Q: The target is the bacterial S23 ribosomal protein, possibly a single domain of it: MESYKELMVWQKAIELVVKVYQITKTFPQQERYALTSQIQRAVTSIPANIAEGWGRGSTKEYIHHLKISRGSLMELETHLIVAQRLQYILNLESLKLIQQEIEVIGKMLNKLIISLEKRI

The starting minibinder is: RITKEELAEIVEKELGIKPDLEEVAEFVDKLQDLFEDEEAFIAFSLRLYKTGKFEKMIEFAKEQ

Folding the sequences together gives this model.
């Protein structure tokens, strides 16, 4: 049953939201409605679409939402690279841990999507 | 910790929509303790509400 895997990836995505919101607190105020906003929107979208897909009535719709989560995860990863190169991120060890969690979540989403695709 | 009334007022002020207080109460009850920082929780809540995903997030969290 996929329920445990769905819960675990969602929980990790919530933890990722918390960590990402924390590292963006020190970004320059000029980014509040630009890079900071884009990062926070991308990371929030990840657990939101997992939950949205879970509540849908079909496996195809579930897969669709999980793919949206995966896209948001990749978007987040890109924005964090930009933030690092702009020197906005003060705690580089925290960033490294976040990037590792992004990789873990990405692998979990891929496995879940592949498993569900076998059912359709 | 933010109360359901406080979050509902913030949602209405920032988004121009009066939220269902019972829905906000469930959201606070299920999700606030996952956040270490009240400001982060408020910002997350606003973004989630704006996208219309409050209900599904609550449902998923309740099934856990």
């Amino acid at each position: 049953m996929e329920s445990y895997k769905e819960l675990m990836v969602w929980q990790k995505a919530i933890e990722l939201v918390v960590k990402v919101y924390q590292i963006t607190k020190t970004f320059p105020q000029q980014e509040r409605y630009a890079l900071t906003s884009q990062i926070q929107r991308a990371v929030t979208s990840i657990p939101a679409n997992i939950a949205e897909g879970w509540g849908r009535g079909s496996t195809k719709e579930y897969i669709h939402h999980l793919k949206i989560s995966r896209g948001s995860l990749m978007e987040l990863e890109t924005h964090l690279i930009v933030a690092q190169r702009l020197q906005y991120i003060l705690n580089l060890e925290s960033l490294k841990l976040i990037q590792q969690e992004i990789e873990v979540i990405g692998k979990m989403l891929n496995k879940l999507i592949i498993s569900l695709e076998k059912r359709i | 910790r933010i109360t359901k009334e406080e979050l509902a007022e913030i949602v209405e002020k920032e988004l121009g929509i009066k939220p269902d207080l019972e829905e906000v109460a469930e959201f606070v009850d299920k999700l606030q303790d996952l956040f270490e920082d009240e400001e982060a929780f408020i910002a997350f809540s606003l973004r989630l509400y704006k996208t219309g995903k409050f209900e599904k997030m609550i449902e998923f969290a309740k099934e856990q």

Where does it sit on the target?

A: It lies across a helical surface. Target L7, W10, I14, V17, V18, Y21, P47, A48, A51 and W54 form a largely hydrophobic stretch, bordered by polar residues such as K25, Q40 and E52. Every effect rests on how a structure prediction model judges the interface, so structures and outcomes alike are computed, not measured.

Q: What does R47K do in the binder's third helix?

A: Predicted affinity decreases, and the starting sequence remains the working design. The arginine hydrogen-bonds to target Q40 and lies against Q40 and T44, whereas the mutant cannot be placed reliably. Lysine keeps the charge, so charge alone seems insufficient here.

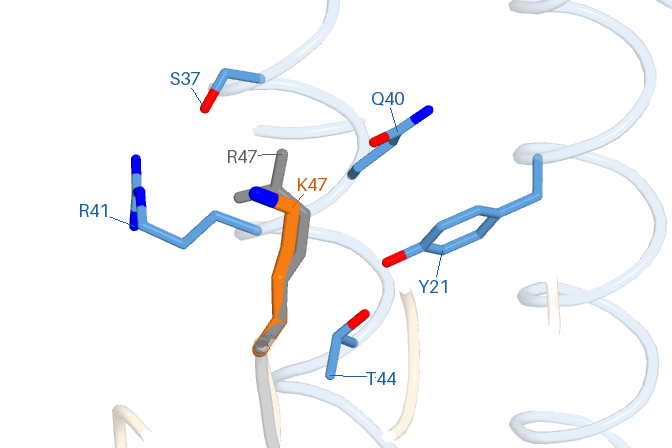
R47K near target Y21, Q40 and T44, with the old side chain gray, the new one orange and target residues blue. Dashes in these pictures mark polar contacts in a single prediction; the discussion ignores those that don't recur across predictions.

Q: And L34K+A40F?

A: The predicted effect is positive, and this becomes the working design. In helix 2, lysine keeps the leucine's contact with target I14 but not W10. In helix 3, alanine meets only target Y21, while phenylalanine spans Y21, Q22 and K25. Binder F44 also gains contact with Y21 as binder A43 withdraws. Broader coverage may help, though this pair alone cannot assign the credit.

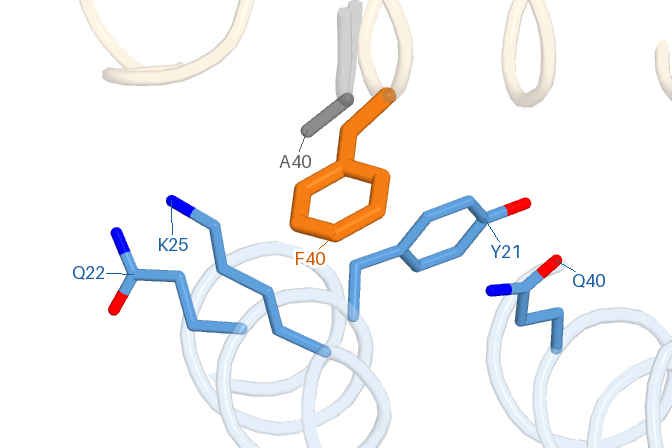
A40F beside target Y21, Q22 and K25.

Q: What about F40M?

A: Predicted affinity is essentially unchanged, so F40 stays. Methionine still covers target Y21 and Q22 and trades K25 for V18, while binder R47 and L48 lose touch with target T44. An aromatic ring appears dispensable at binder position 40.

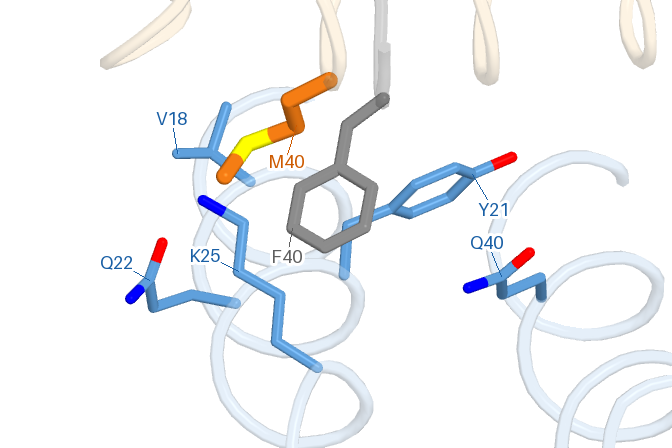
F40M among target V18, Y21, Q22 and K25.

Q: How does F40V+F44L fare?

A: Predicted affinity decreases sharply, with no dependable bound arrangement. In the working design both rings meet target Y21, and binder F44 also reaches target V17 and T44. Two smaller side chains may leave this patch underfilled, but their effects cannot be separated.

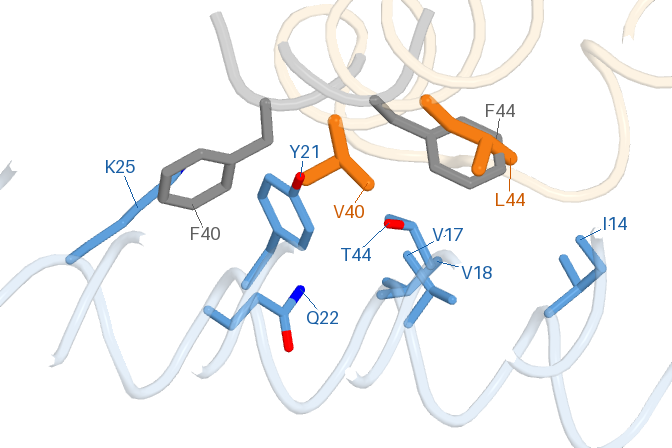
F40V+F44L with target V17, Y21, Q22, K25 and T44.

Q: What happens with L31V+K56H?

A: The predicted effect is strongly negative. Binder L31, in helix 2, only grazes target W10 and I14. Binder K56, in helix 4, rests on target E52 and hydrogen-bonds to the backbone of G55. The mutant's placement is too uncertain to show which change matters.

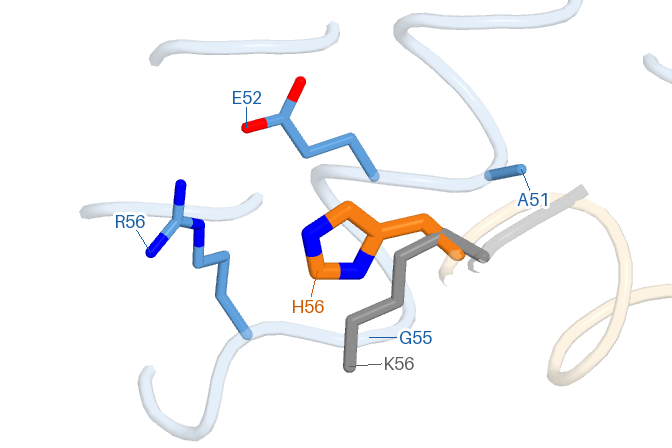
K56H near target A51, E52 and G55.

Q: And A43M, in helix 3?

A: The predicted effect is neutral, and alanine is kept. It just brushes target Y21, and methionine merely brushes Y21 and Q40, so the added length seems to find little to hold.

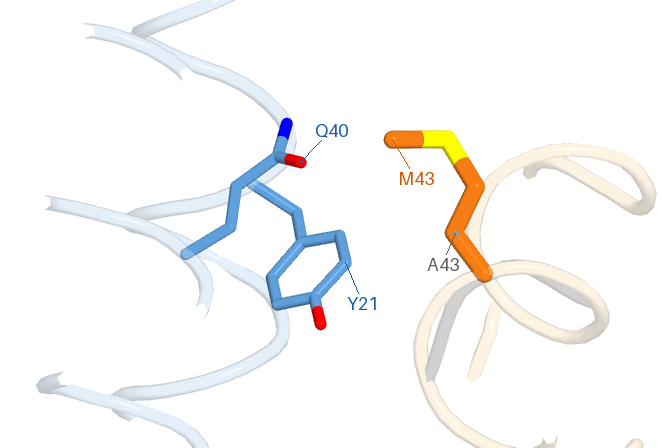
A43M beside target Y21 and Q40.

Q: What does the reversion K34L do?

A: It decreases predicted affinity. Lysine lies against target I14, whereas leucine only skims I14 and V18, and binder K53 loses contact with target E52. This isolates position 34 and suggests that lysine contributes to the earlier gain, perhaps because a long chain with a charged tip suits the edge of a hydrophobic patch.

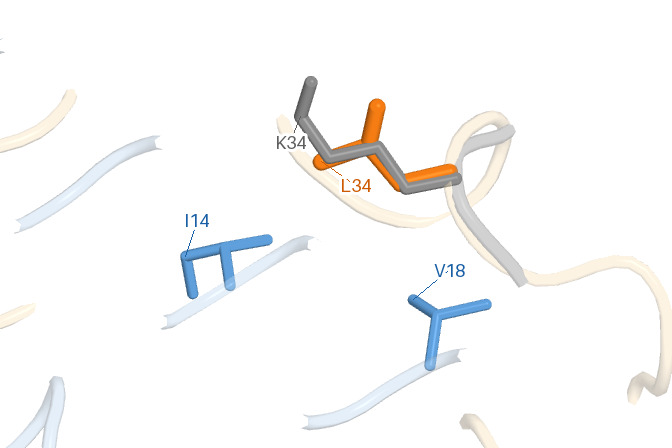
K34L next to target I14 and V18.

Q: How about K34E+E36L?

A: The predicted effect is negative. Glutamate still meets target I14, and binder loop position 36 makes no lasting contact with either side chain. Binder K53 again loses target E52. Reversing the charge near target E15 could be unfavorable, but neither mutation is isolated.

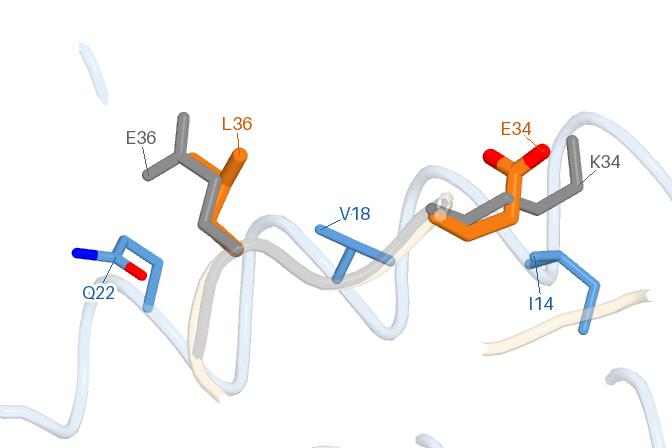
K34E+E36L with target I14, V18 and Q22.

Q: And E36R by itself?

A: Predicted affinity decreases. Neither glutamate nor arginine engages the target consistently, although binder F44 slips away from target Y21. Direct contacts at the mutated position do not explain this result.

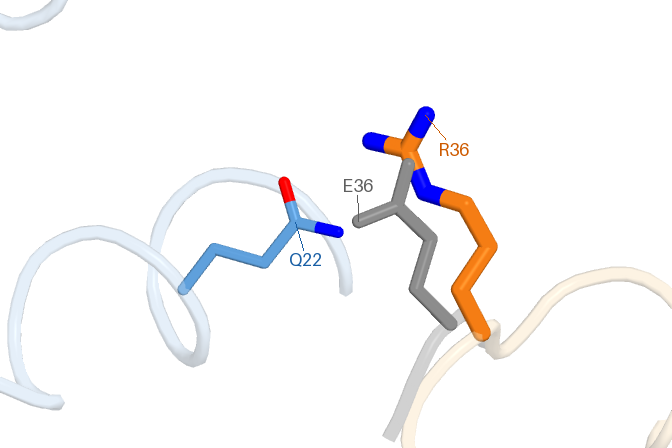
E36R shown with target Q22.

Q: What does K53N do in helix 4?

A: It brings a large decrease in predicted affinity, and no reliable complex emerges. The lysine lies along target A48 and E52, offering a hydrocarbon stem to the alanine and a positive charge near the glutamate. Shorter, neutral asparagine probably supplies neither well.

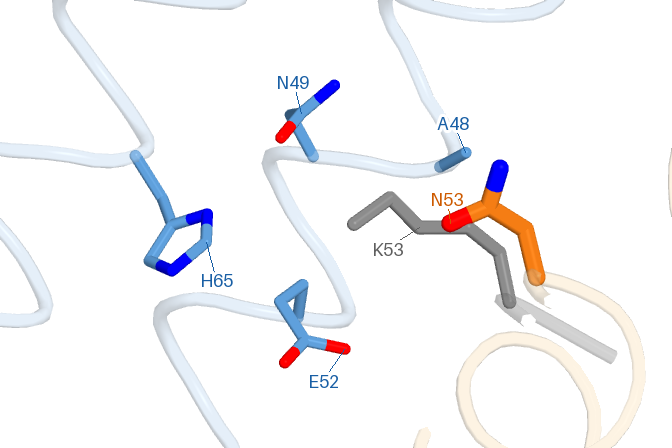
K53N among target A48, N49 and E52.

Q: What about R47A?

A: Its predicted effect is strongly negative, leaving the binder's position unresolved. Alanine cannot reproduce the arginine's hydrogen bonds to target Y21 and Q40, and is probably too short to cover target T44.

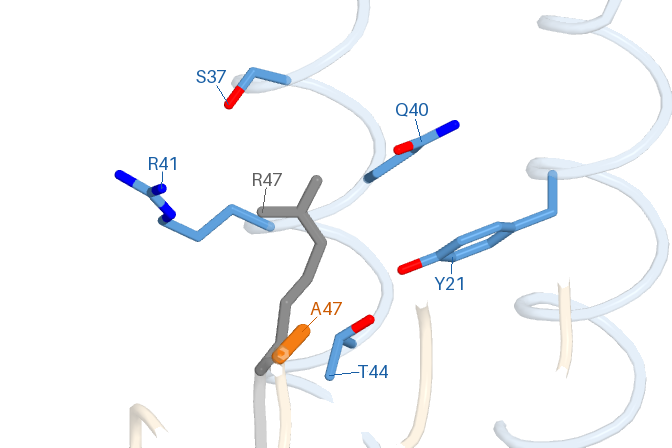
R47A near target Y21, Q40 and T44.

Q: How does F40E+A43K compare?

A: Predicted affinity stays about level, so the pair is not adopted. Glutamate retains contact with target Y21 and Q22 and forms a salt bridge with K25. Lysine meets target Y21 and hydrogen-bonds to Q40. Meanwhile binder R47 loses its bond to target Y21 and its contact with T44, so gains and losses may cancel.

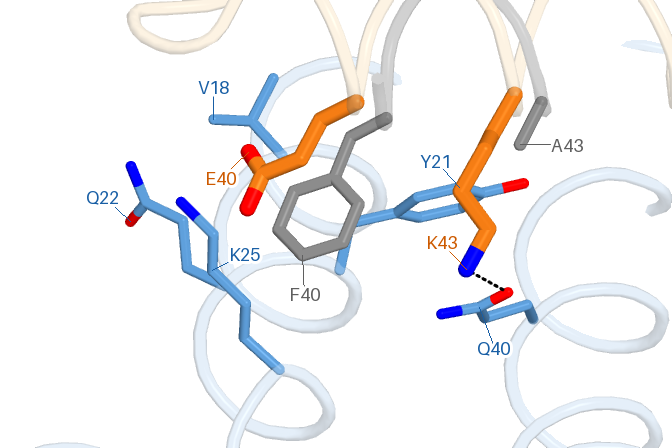
F40E+A43K with target Y21, Q22, K25 and Q40.

Q: And E36H+K56H?

A: Predicted affinity decreases. Binder H36 only grazes target V18, while H56 meets target A51 and E52 but lacks the lysine's backbone bond to G55. Binder F44 trades target Y21 for I14, and binder K53 and A61 lose contacts too. Since H56 is compatible with a defined complex here, L31V may contribute to the larger drop with L31V+K56H.

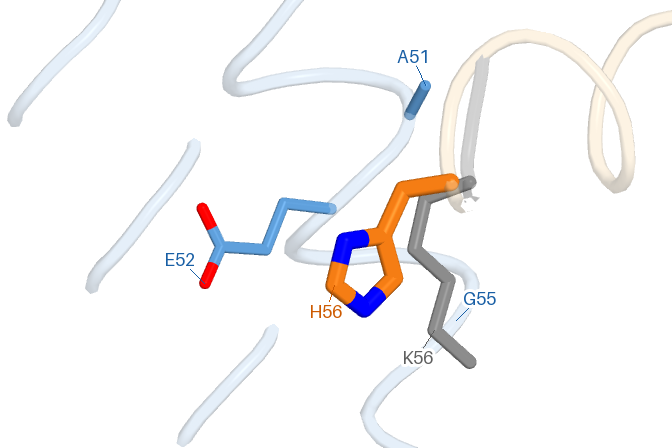
K56H beside target A51, E52 and G55.

Q: What comes of G52R+Q64V?

A: The predicted effect is negative. Binder loop position 52 hardly reaches target E52 either way. At the binder's end, valine meets target W10 and Q11, where glutamine meets L7. Helix 4 gains contacts, but its K53 loses target E52. Replacing a flexible glycine might strain the loop, though the contacts leave the cause open.

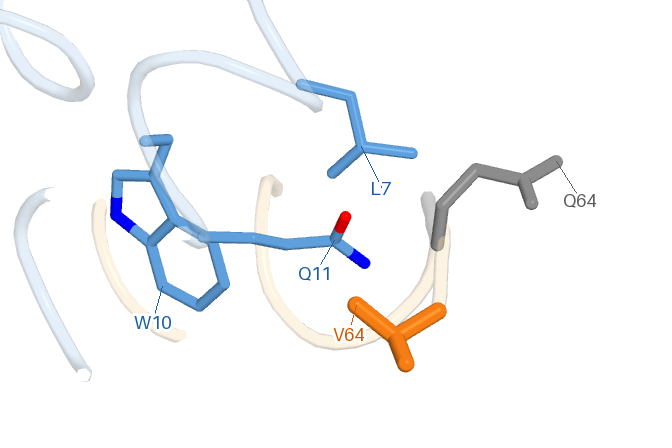
Q64V near target L7, W10 and Q11.

Q: What about M57F, in helix 4?

A: Predicted affinity increases greatly, and the mutation joins the working design. Methionine contacts target W10, P47 and A48; phenylalanine keeps W10 and P47 and reaches I14 and A51. A broad, rigid ring plausibly fills this hydrophobic space between target helices better. Binder L48 also regains target A48, and binder R47 swaps its hydrogen bond from target Y21 to S37.

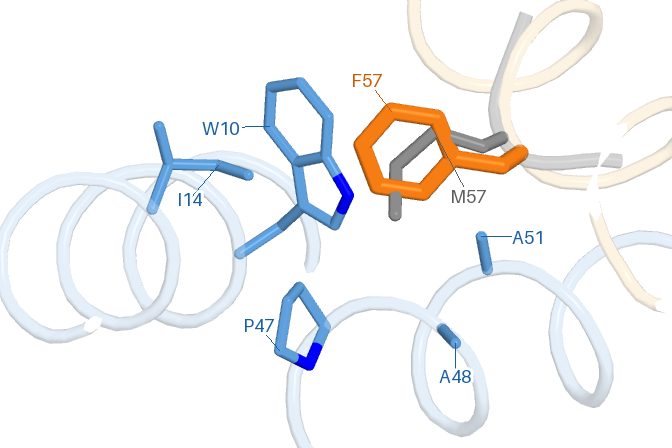
M57F among target W10, I14, P47, A48 and A51.

Q: How does K53N+Q64E fare on that background?

A: The predicted effect is strongly negative, with no trustworthy placement. In the working design, K53 spans target A48, N49 and E52, and Q64 rests on target L7. The earlier single mutant suggests K53N could suffice for the drop, leaving the role of Q64E unknown.

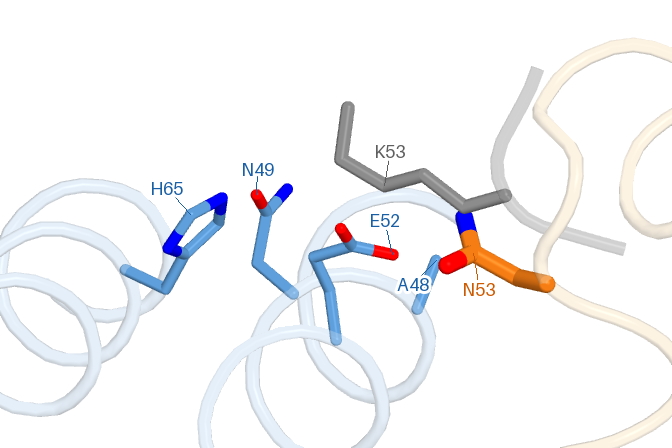
K53N with target A48, N49, E52 and H65.

Q: And F44H?

A: Predicted affinity decreases steeply, and the mutant's docking is uncertain. Phenylalanine sits against target V17, Y21 and T44. Histidine is also a ring, but a smaller, more polar one, so this spot probably needs hydrophobic bulk.

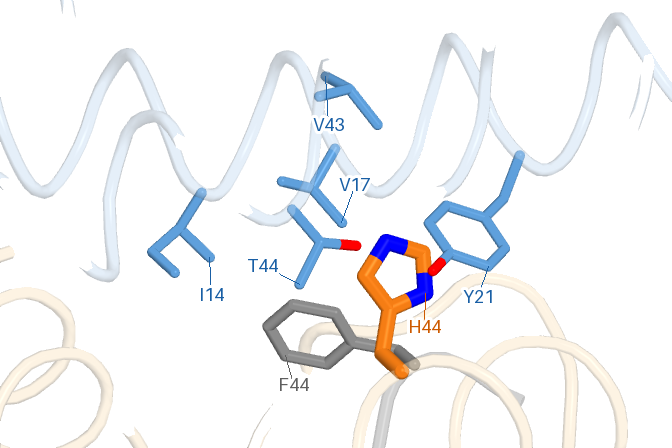
F44H, laid onto the earlier design's pose, near target V17, Y21 and T44.

Q: What does F35H+K56Y do?

A: It has a large negative predicted effect. Binder F35, in a loop, covers target V17 and V18, and binder K56 lies on target E52; the mutant yields no convincing complex. Polarity over the valines, a bulky neutral ring by the glutamate, or both could be responsible.

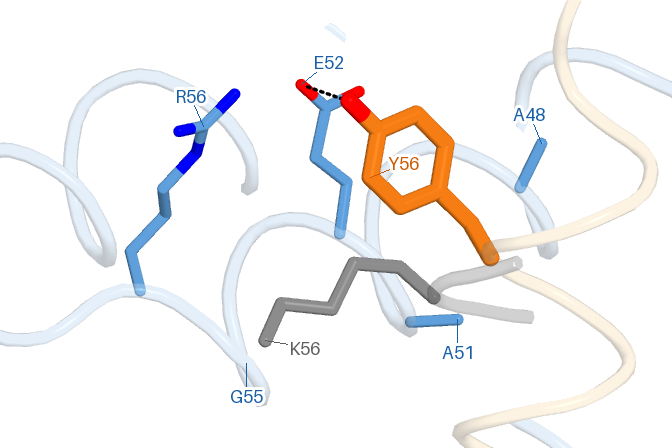
K56Y near target A51, E52 and G55.

Q: What about R47N?

A: Predicted affinity increases, making this the working design. Arginine hydrogen-bonds to target S37 and Q40; asparagine instead bonds to Y21 and keeps contact with T44. Binder F35 also gains target Y21. A compact amide may position a hydrogen bond that alanine cannot make and flexible lysine holds poorly, although those two mutants lack F57.

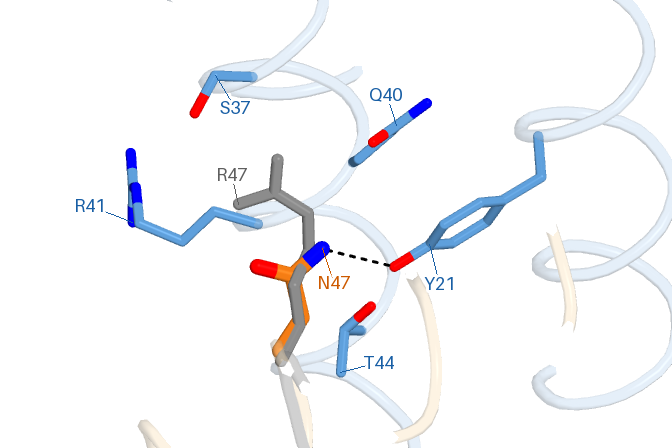
R47N beside target Y21, S37, Q40 and T44.

Q: Which design is best overall?

A: The one carrying L34K+A40F+R47N+M57F, whose interface is confidently modelled and whose predicted affinity is far above the start: RITKEELAEIVEKELGIKPDLEEVAEFVDKLQDKFEDEEFFIAFSLNLYKTGKFEKFIEFAKEQ

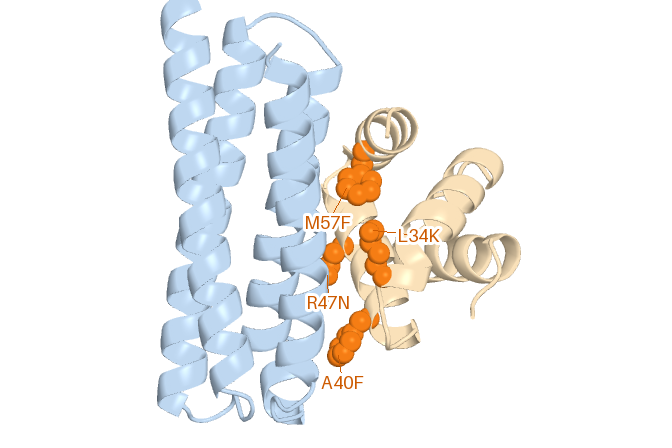
The whole final complex, with the target pale blue, the binder pale orange and side chains that differ from the start as orange spheres.

Q: So what does this target want from a binder?

A: The predictions favor large hydrophobic rings along its nonpolar stretch: binder F57 against target W10, I14 and P47, and binder F44 against target V17, Y21 and T44. Binder F35 and F60 extend that surface, though neither is tested alone.

Around this core, they favor lysine at binder position 53 beside target A48 and E52, lysine at 34 by target I14, where it finally forms a salt bridge with E15, and asparagine at 47 bonding to target Y21. Binder positions 40 and 43 are more tolerant, accepting methionine singly or glutamate and lysine together.

They disfavor histidine at binder position 44, asparagine at 53, alanine or lysine at 47, and arginine at 36. Every mutant replacing binder K56 also loses predicted affinity, though always alongside another mutation.